User: Which surface of the target does this nanobody cover? The target is a resolvase/invertase-type recombinase catalytic domain-containing protein from Nocardia cyriacigeorgica, and both chains are numbered sequentially from their first residue.
Target sequence: MIPSHFENSILHTHPNPPSAARLPRPHAIGYLRADRTTNPGFTHARLRLLAIAHGYHLTHILTVPGQDPTTDLLRLLRTLTPDTEAILTPDPTHLTDRQTHVLRTFCALHTGGDLHPRVHIAR
Starting nanobody sequence: EVQLVESGGGLVQAGDSLRLSCTASGRTSGIFAMAWFRQAPGKEREFVSVIVLVNSLTDYADSVRGRFSISADSAKNTVYLQMNSLKPEDTAVYYCAVSNTRTFSLLFRRGGYDHWGQGTQVTVSS

Here is the predicted structure of the unmutated complex.
């Protein structure tokens, strides 16, 4: 005979989870250059799949001409909110090295399947 | 506590140039961005220019773009505002401010800044 001295009362303490336990997904913005995009519909679909794969809520996709990297960078930066945790691009060719360096001070980057974490800043 | 001291204000004629300085002292290790704001009599304090210290990214209010230039000297904990082609509309008290926010859009707003200097007067006569 196996003793049943188990005093597990988990069924008596099964309240609804608090809403904080169902935190919203972190936000991401998709970013692509028109001059690096041969099939926009397919590229948008790939960005949505990438967001799903990494657990992001993709808020929108910003498409830029690609002609002025400084203007494009400032335009993208101005769209970031405190909730934006990542930028998603189809591949690394959509960002210059300088744009990548600057953006990583604000958020993480996913360039295709590669993750570039947000830069830790200690001053 | 961070302390900010502005200098370089004065009375100039329209078309002249002026260079403002702001030196940060105290606990400066958390500063992400430094900015200039200005306040004309009877008006709200408005954004002028910002520099992100780690990467030297700069931006400007449209009213000063092309005339004003912000720069920093990290060895001196100092930010500068070079003001060229000054107009009477530039007359204001100029304030230096610092922020530790890493949200770029907040850097254009007064509420994105934690510490402020006492201000330096710039007066541009016509």
């Amino acid at each position: 005979m196996i003793p049943s001295h188990f005093e597990n009362s988990i069924l008596h303490t099964h309240p609804n989870p608090p809403s904080a336990a169902r935190l919203p997904r972190p936000h991401a913005i998709g970013y692509l250059r028109a001059d690096r995009t041969t099939n926009p519909g397919f590229t948008h679909a790939r960005l949505r799949l990438l967001a799903i794969a990494h657990g992001y809520h993709l808020t929108h996709i910003l498409t830029v001409p690609g002609q002025d990297p400084t203007t494009d960078l400032l335009r993208l930066l101005r769209t970031l909110t405190p909730d934006t945790e990542a930028i998603l691009t189809p591949d690394p060719t959509h960002l210059t090295d300088r744009q990548t360096h600057v953006l990583r001070t604000f958020c993480a980057l996913h360039t295709g399947g590669d993750l570039h974490p947000r830069v830790h800043i200690a001053r | 506590e961070v302390q900010l001291v502005e200098s370089g204000g004065g009375l100039v004629q329209a078309g002249d140039s002026l260079r403002l300085s702001c030196t940060a002292s105290g606990r400066t290790s958390g500063i992400f961005a430094m900015a200039w704001f200005r306040q004309a009599p009877g008006k709200e304090r408005e954004f002028v220019s910002v520099i992100v210290l780690v990467n030297s990214l700069t931006d400007y209010a449209d009213s000063v773009r092309g005339r004003f230039s912000i720069s920093a000297d990290s060895a001196k904990n100092t930010v500068y505002l070079q003001m060229n082609s000054l107009k009477p509309e530039d007359t204001a008290v100029y304030y230096c401010a610092v922020s530790n926010t890493r949200t770029f859009s907040l850097l254009f707003r007064r509420g994105g800044y934690d510490h402020w200097g006492q201000g330096t007067q710039v007066t541009v006569s016509s």

Expert: It covers a largely greasy surface with charged edges. Target helices supply L74, L77 and R78 in one area and V102, T105 and F106 in another. Target loops add L80, T81 and P82 on one side, and R118, V119, I121 and R123 on the other. All three binder loops take part: F32 from CDR1 meets F106 and I121, L57 from CDR2 lies over the leucines and F106, and F104 from CDR3 sits among L74, L77, R78 and F106. Polar links surround them, including a salt bridge from binder D59 to target R78. The structures and the binding outcomes discussed here all come from computer prediction, not from measurement, so whether any of these designs really binds is unknown.

User: Start in CDR2, with N55->H. In the starting design, N55 touches V102 and hydrogen-bonds to T105. What does the mutant do?

Expert: It is predicted to be advantageous, so H55 enters the working design. H55 keeps the hydrogen bond to T105, packs against both V102 and T105, and its backbone hydrogen-bonds to target R98. Some neighbours give ground: V54 loses T105, and L57 loses L77 and F106. A likely reason for the gain is that histidine offers a larger ring surface than asparagine while staying polar enough to bond with T105.

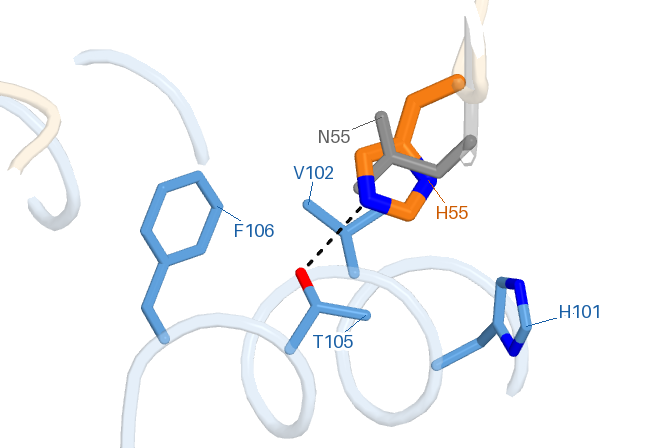
N55->H beside target residues H101, V102, T105 and F106, with the old side chain in gray, the new one in orange and the target in blue. These views use one predicted model apiece and draw its polar contacts as dashes; some don't hold up in repeat predictions, and the text doesn't count them.

User: What if the same position becomes acidic, H55->D?

Expert: This mutation is predicted to be damaging, and H55 stays. D55 keeps the backbone hydrogen bond to R98 and still touches V102, but it loses both the packing and the hydrogen bond at T105. Small gains elsewhere, R102 on I121 and T103 on T81, don't make up for it. The acid's negative charge is probably costly to place against apolar V102, and no salt bridge to R98 appears in return.

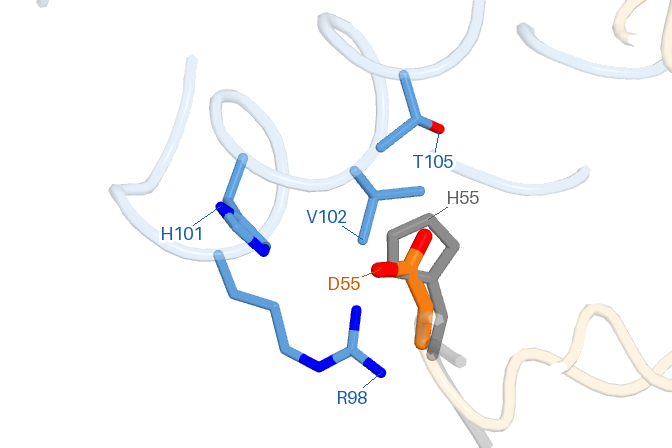
H55->D beside target residues R98, H101, V102 and T105.

User: Now CDR1. G30 lies near target R123, at the edge of the interface. How does G30->D fare?

Expert: Tolerated, with predicted binding about the same, so the working design keeps G30. The glycine has only marginal contact with R123, and so does the aspartate. Opposite charges could attract here, but no salt bridge is modelled, which probably explains why the added charge changes so little.

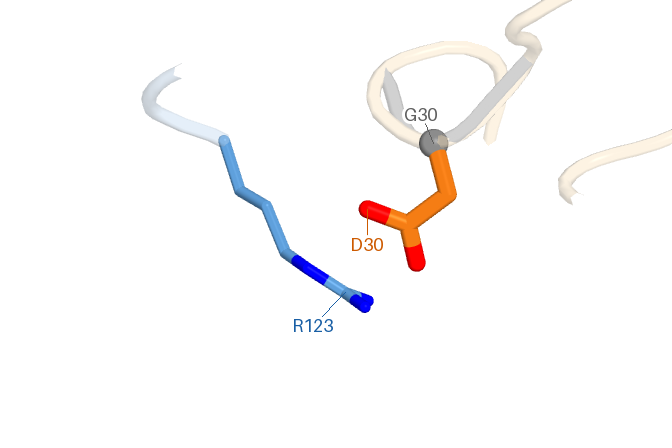
G30->D at the edge of the interface, near target residue R123.

User: F104 in CDR3 packs against L77, R78 and F106 in the working design. What happens with F104->L?

Expert: The prediction is severely damaging, and F104 is retained. The model doesn't settle on a trustworthy placement for this mutant, so there are no new contacts to interpret. Leucine is still apolar but smaller and without an aromatic ring, so the likely problem is that it fills too little of the space between the two helical areas.

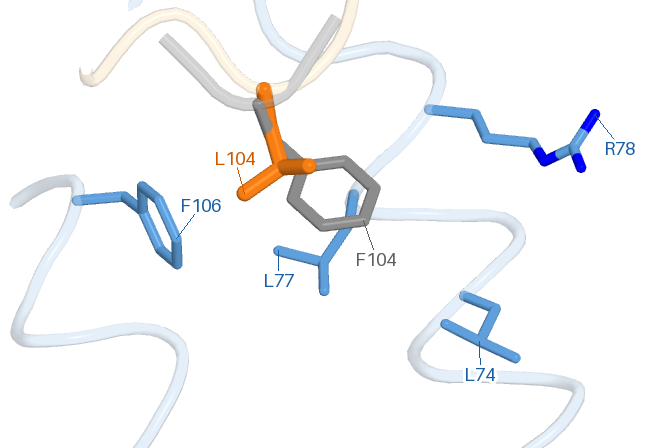
F104->L in the pocket lined by target residues L74, L77, R78 and F106.

User: Next door, the side chain of S105 hydrogen-bonds to the backbone of target L80. What does S105->A do?

Expert: It is predicted to be advantageous, even though that side-chain hydrogen bond disappears, and A105 joins the working design. The alanine lies close to L77, R78 and L80 without packing firmly on any of them. Nearby, F104 gains contact with L74, while F32 loses I121. One plausible reason is that a small methyl group is cheaper to bury here than a hydroxyl, which has to give up water.

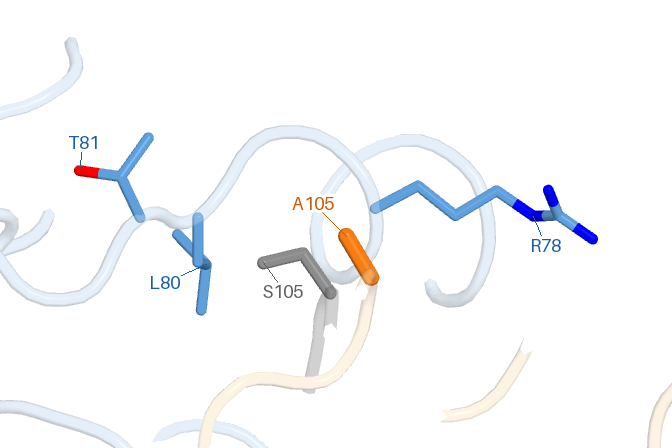
S105->A next to target residues R78, L80 and T81.

User: Back to CDR1, where F32 rests on F106. Does F32->I work?

Expert: No, it is predicted to be damaging, so F32 remains. I32 actually touches both F106 and I121, and R102 gains packing on R118 and a side-chain hydrogen bond to the backbone of V119. Against that, H55 loses its packing on T105 and F104 loses L74. The local contacts alone don't account for the result; perhaps a flat aromatic ring suits the face of F106 better than a branched aliphatic chain.

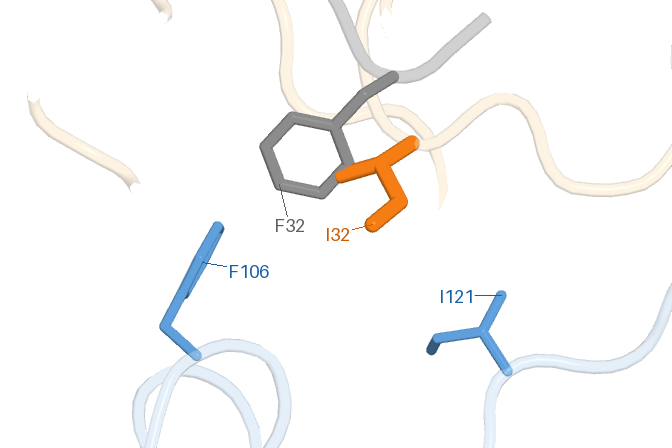
F32->I beside target residues F106 and I121.

User: Position 55 again, this time with a large aromatic: H55->W?

Expert: The tryptophan mutant is predicted to be damaging, and H55 holds its place. W55 keeps the backbone hydrogen bond to R98 and the packing on V102 and T105, and it adds F106. It loses the hydrogen bond to T105, and neighbouring V54 loses I121. More contact doesn't help here, probably because the indole is too bulky to fit without disturbing its surroundings.

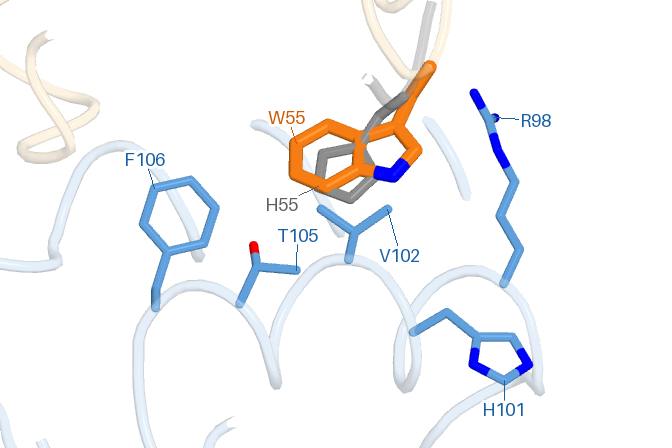
H55->W against target residues R98, H101, V102, T105 and F106.

User: Consider two CDR3 mutations together, F104->M + F108->D. F108 packs on target R78.

Expert: The pair is predicted to be severely damaging, so both phenylalanines stay. M104 keeps L77 and F106 but loses L74 and R78, and D108 makes no steady contact with the target, not even with oppositely charged R78. Replacing a broad ring with a thin, flexible chain may weaken the packing, but nothing here separates the effects of the two mutations.

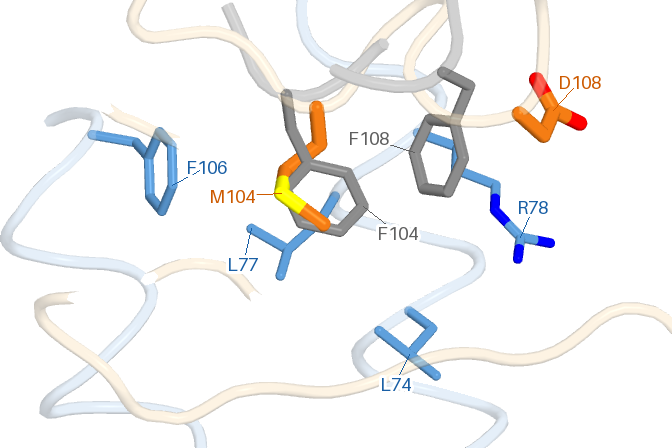
F104->M + F108->D near target residues L74, L77, R78 and F106.

User: D59 in CDR2 forms a salt bridge with R78 and packs on L74, while T103 in CDR3 touches P82. What about D59->Q + T103->S?

Expert: Together they are tolerated, with no real change predicted, and the working design keeps D59 and T103. Q59 replaces the salt bridge with a hydrogen bond to R78, and S103 sits loosely near T81, P82 and F106. F104 and L57 both lose L74, while L57 gains F106 and F32 gains T105. The retained polar link to R78 may cushion the loss of charge, though a paired mutant can also hide opposing effects.

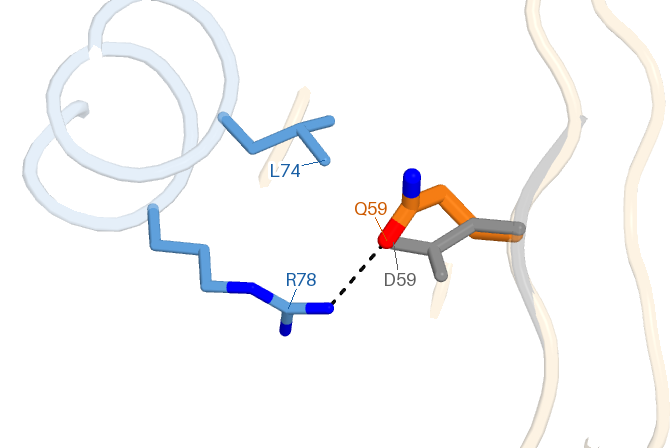
D59->Q facing target residues L74 and R78.

User: Two CDR2 neighbours next: V54->I + H55->F. V54 packs on I121.

Expert: This mutant is tolerated, again with about the same predicted binding, so V54 and H55 are kept. I54 has a looser contact with I121 than valine does. F55 still packs on V102 and T105 but gives up the hydrogen bonds to T105 and R98. The phenylalanine's apolar surface may offset those losses, though the pair can't show what either mutation does alone.

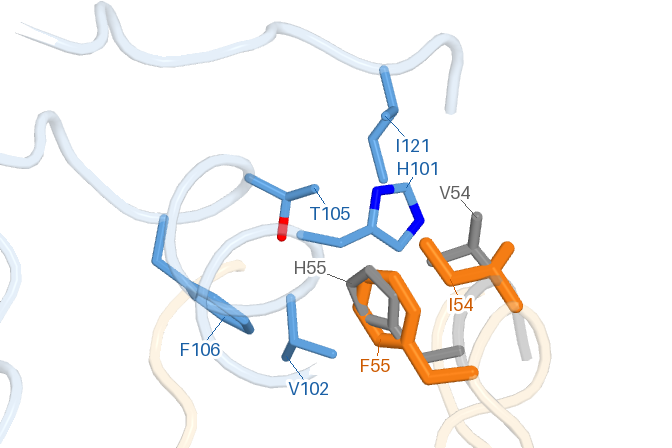
V54->I + H55->F around target residues H101, V102, T105, F106 and I121.

User: And V54->M + F108->W?

Expert: That combination is predicted to be damaging, and neither mutation is carried forward. Both new side chains keep their old partners, M54 on I121 and W108 on R78, so their own contacts don't explain the drop. The visible loss is at F104, which no longer packs on L74 or R78. The larger side chains may push it out of position, but which one matters is unresolved.

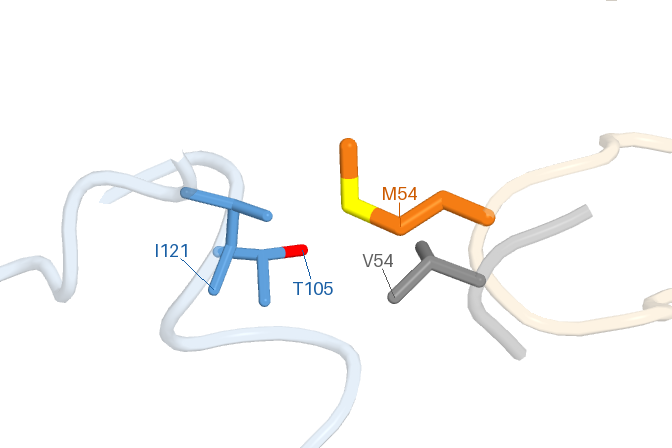
V54->M near target residues T105 and I121.

User: L57 in CDR2 packs on L74. Is L57->V a safe trim?

Expert: It is predicted to be damaging, so L57 stays. V57 moves its contact from L74 to V102, and H55 picks up F106, but the link to the leucine-rich helix is lost. Valine's shorter side chain probably can't reach L74 as well.

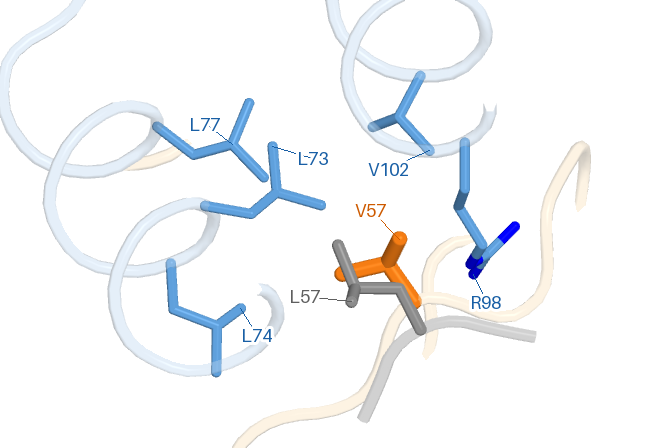
L57->V among target residues L73, L74, L77, R98 and V102.

User: How about making position 108 polar, with F108->Q?

Expert: Tolerated: predicted binding is essentially level, and F108 remains in the working design. Q108 loses the packing on R78 and finds no steady partner on the target, while R102 gains packing on R118. It seems likely that F108's contact with R78 contributes little, since removing it costs so little.

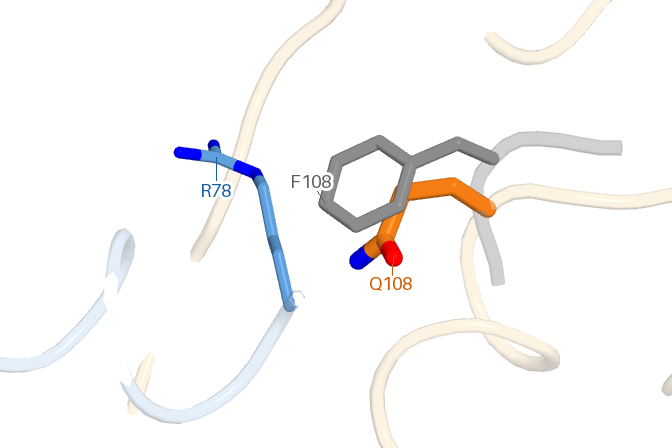
F108->Q near target residue R78.

User: Then T103->A + F108->V, which shrinks two CDR3 side chains at once?

Expert: The double mutant is predicted to be strongly advantageous, and both A103 and V108 enter the working design. A103 packs on T81 as well as P82, while V108 only grazes R78. Around them, F32 regains I121, H55 reaches F106, and the backbone of Y60 hydrogen-bonds to R78; F104 gives up L74. Smaller side chains may let the binder loops settle more closely, but the gain can't be assigned to either mutation.

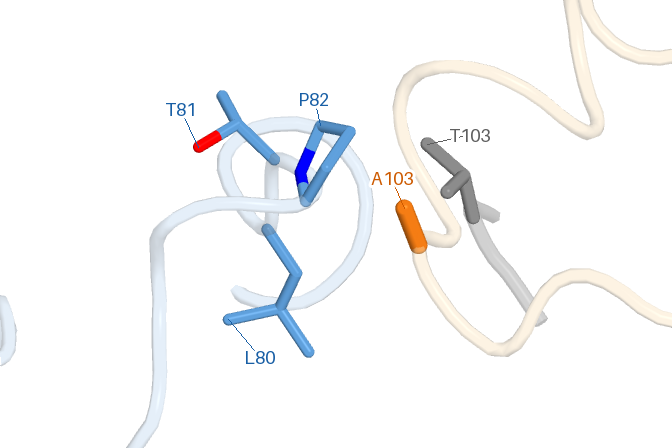
T103->A beside target residues L80, T81 and P82.

User: With that design as the reference, what does F32->Y + R102->M do? R102 reaches the 118 to 121 loop.

Expert: It is predicted to be severely damaging, and F32 and R102 are retained. The side chain of R102 hydrogen-bonds to the backbone of T105 and V119, and M102 can't replace those bonds, though it packs on T105 and I121. Y32 keeps F106 but loses I121. H55 also loses F106, A103 loses T81, and the Y60 backbone bond to R78 goes. The missing arginine bonds are a plausible cause, but the tyrosine's share is unknown.

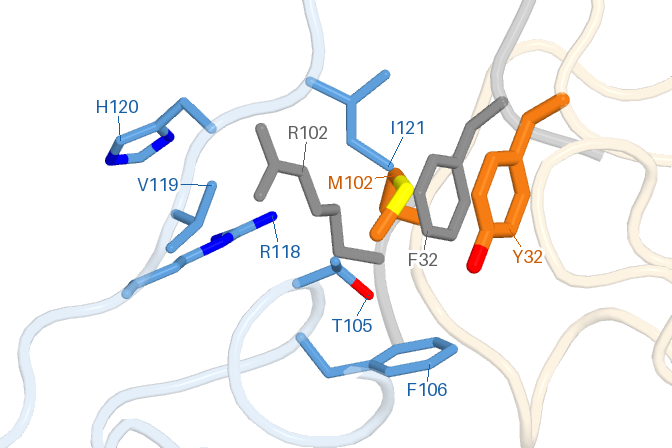
F32->Y + R102->M near target residues T105, F106, R118, V119, H120 and I121.

User: S29 is another CDR1 residue near R123. What about S29->A?

Expert: This one is tolerated, with no meaningful change predicted, so S29 stays. Both side chains make only slight contact with R123. Removing a hydroxyl that has no firm partner would be expected to matter little.

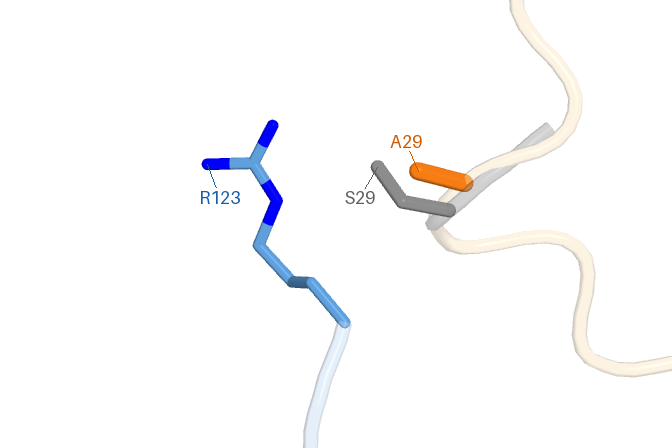
S29->A near target residue R123.

User: And A103->T + A105->T, which puts larger, polar side chains at both alanine positions?

Expert: The result is predicted to be severely damaging, and both alanines stay. T103 still packs on T81 and P82. T105 even gains packing on R78 and L80 and a side-chain hydrogen bond to the L80 backbone. Meanwhile F104 loses its backbone-to-backbone hydrogen bond with L80, and H55 loses F106. The added bulk probably strains a close fit, though the pair doesn't reveal which threonine does more harm.

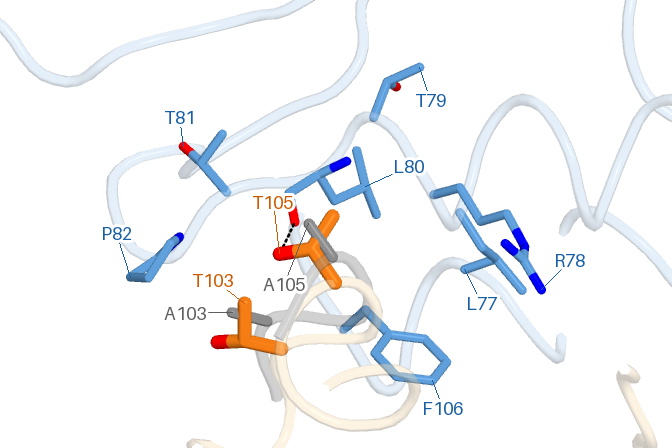
A103->T + A105->T near target residues L77, R78, T79, L80, T81, P82 and F106.

User: Which design stands at the end, and what does this target want from a binder?

Expert: The overall best is the working design carrying H55, A103, A105 and V108. It is predicted to be far better than the starting design, with a confidently modelled interface.
Final nanobody sequence: EVQLVESGGGLVQAGDSLRLSCTASGRTSGIFAMAWFRQAPGKEREFVSVIVLVHSLTDYADSVRGRFSISADSAKNTVYLQMNSLKPEDTAVYYCAVSNTRAFALLVRRGGYDHWGQGTQVTVSS

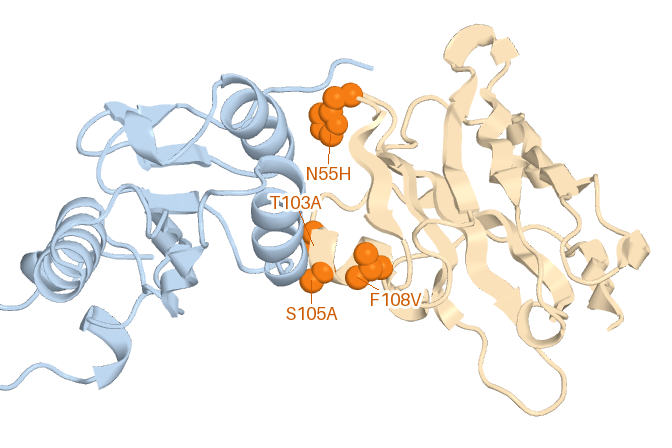
The whole final complex, with the target in pale blue, the binder in pale orange and the side chains that differ from the start as orange spheres.

The predictions favor an aromatic and aliphatic core with a few well-placed polar links. F104 is the clearest anchor: leucine there is severely damaging, and methionine fails in a pair. Position 32 favors phenylalanine against F106 over isoleucine; tyrosine is tested only alongside the loss of R102. Position 57 favors leucine, long enough to reach L74, over valine.

At position 55, facing V102 and T105, a mid-sized ring that can also hydrogen-bond does best. Histidine is favored over asparagine, aspartate and tryptophan, while phenylalanine is tolerated together with I54. Near L80, position 105 favors alanine over serine, and threonine there belongs to a severely damaging pair. Alanine at 103 and valine at 108 arrive together in a strongly favored pair, so their separate worth is open; glutamine at 108 is tolerated.

R102 looks worth keeping for its bonds to the target backbone, though its loss is never tested alone. D59's salt bridge to R78 looks replaceable by a hydrogen bond, but that too is seen only in a pair. Positions 29 and 30, out by R123, offer little leverage. What the predictions advise against is an acid at 55, a smaller side chain at 104 or 57, and added bulk in the close-fitting CDR3 stretch beside L80 to P82.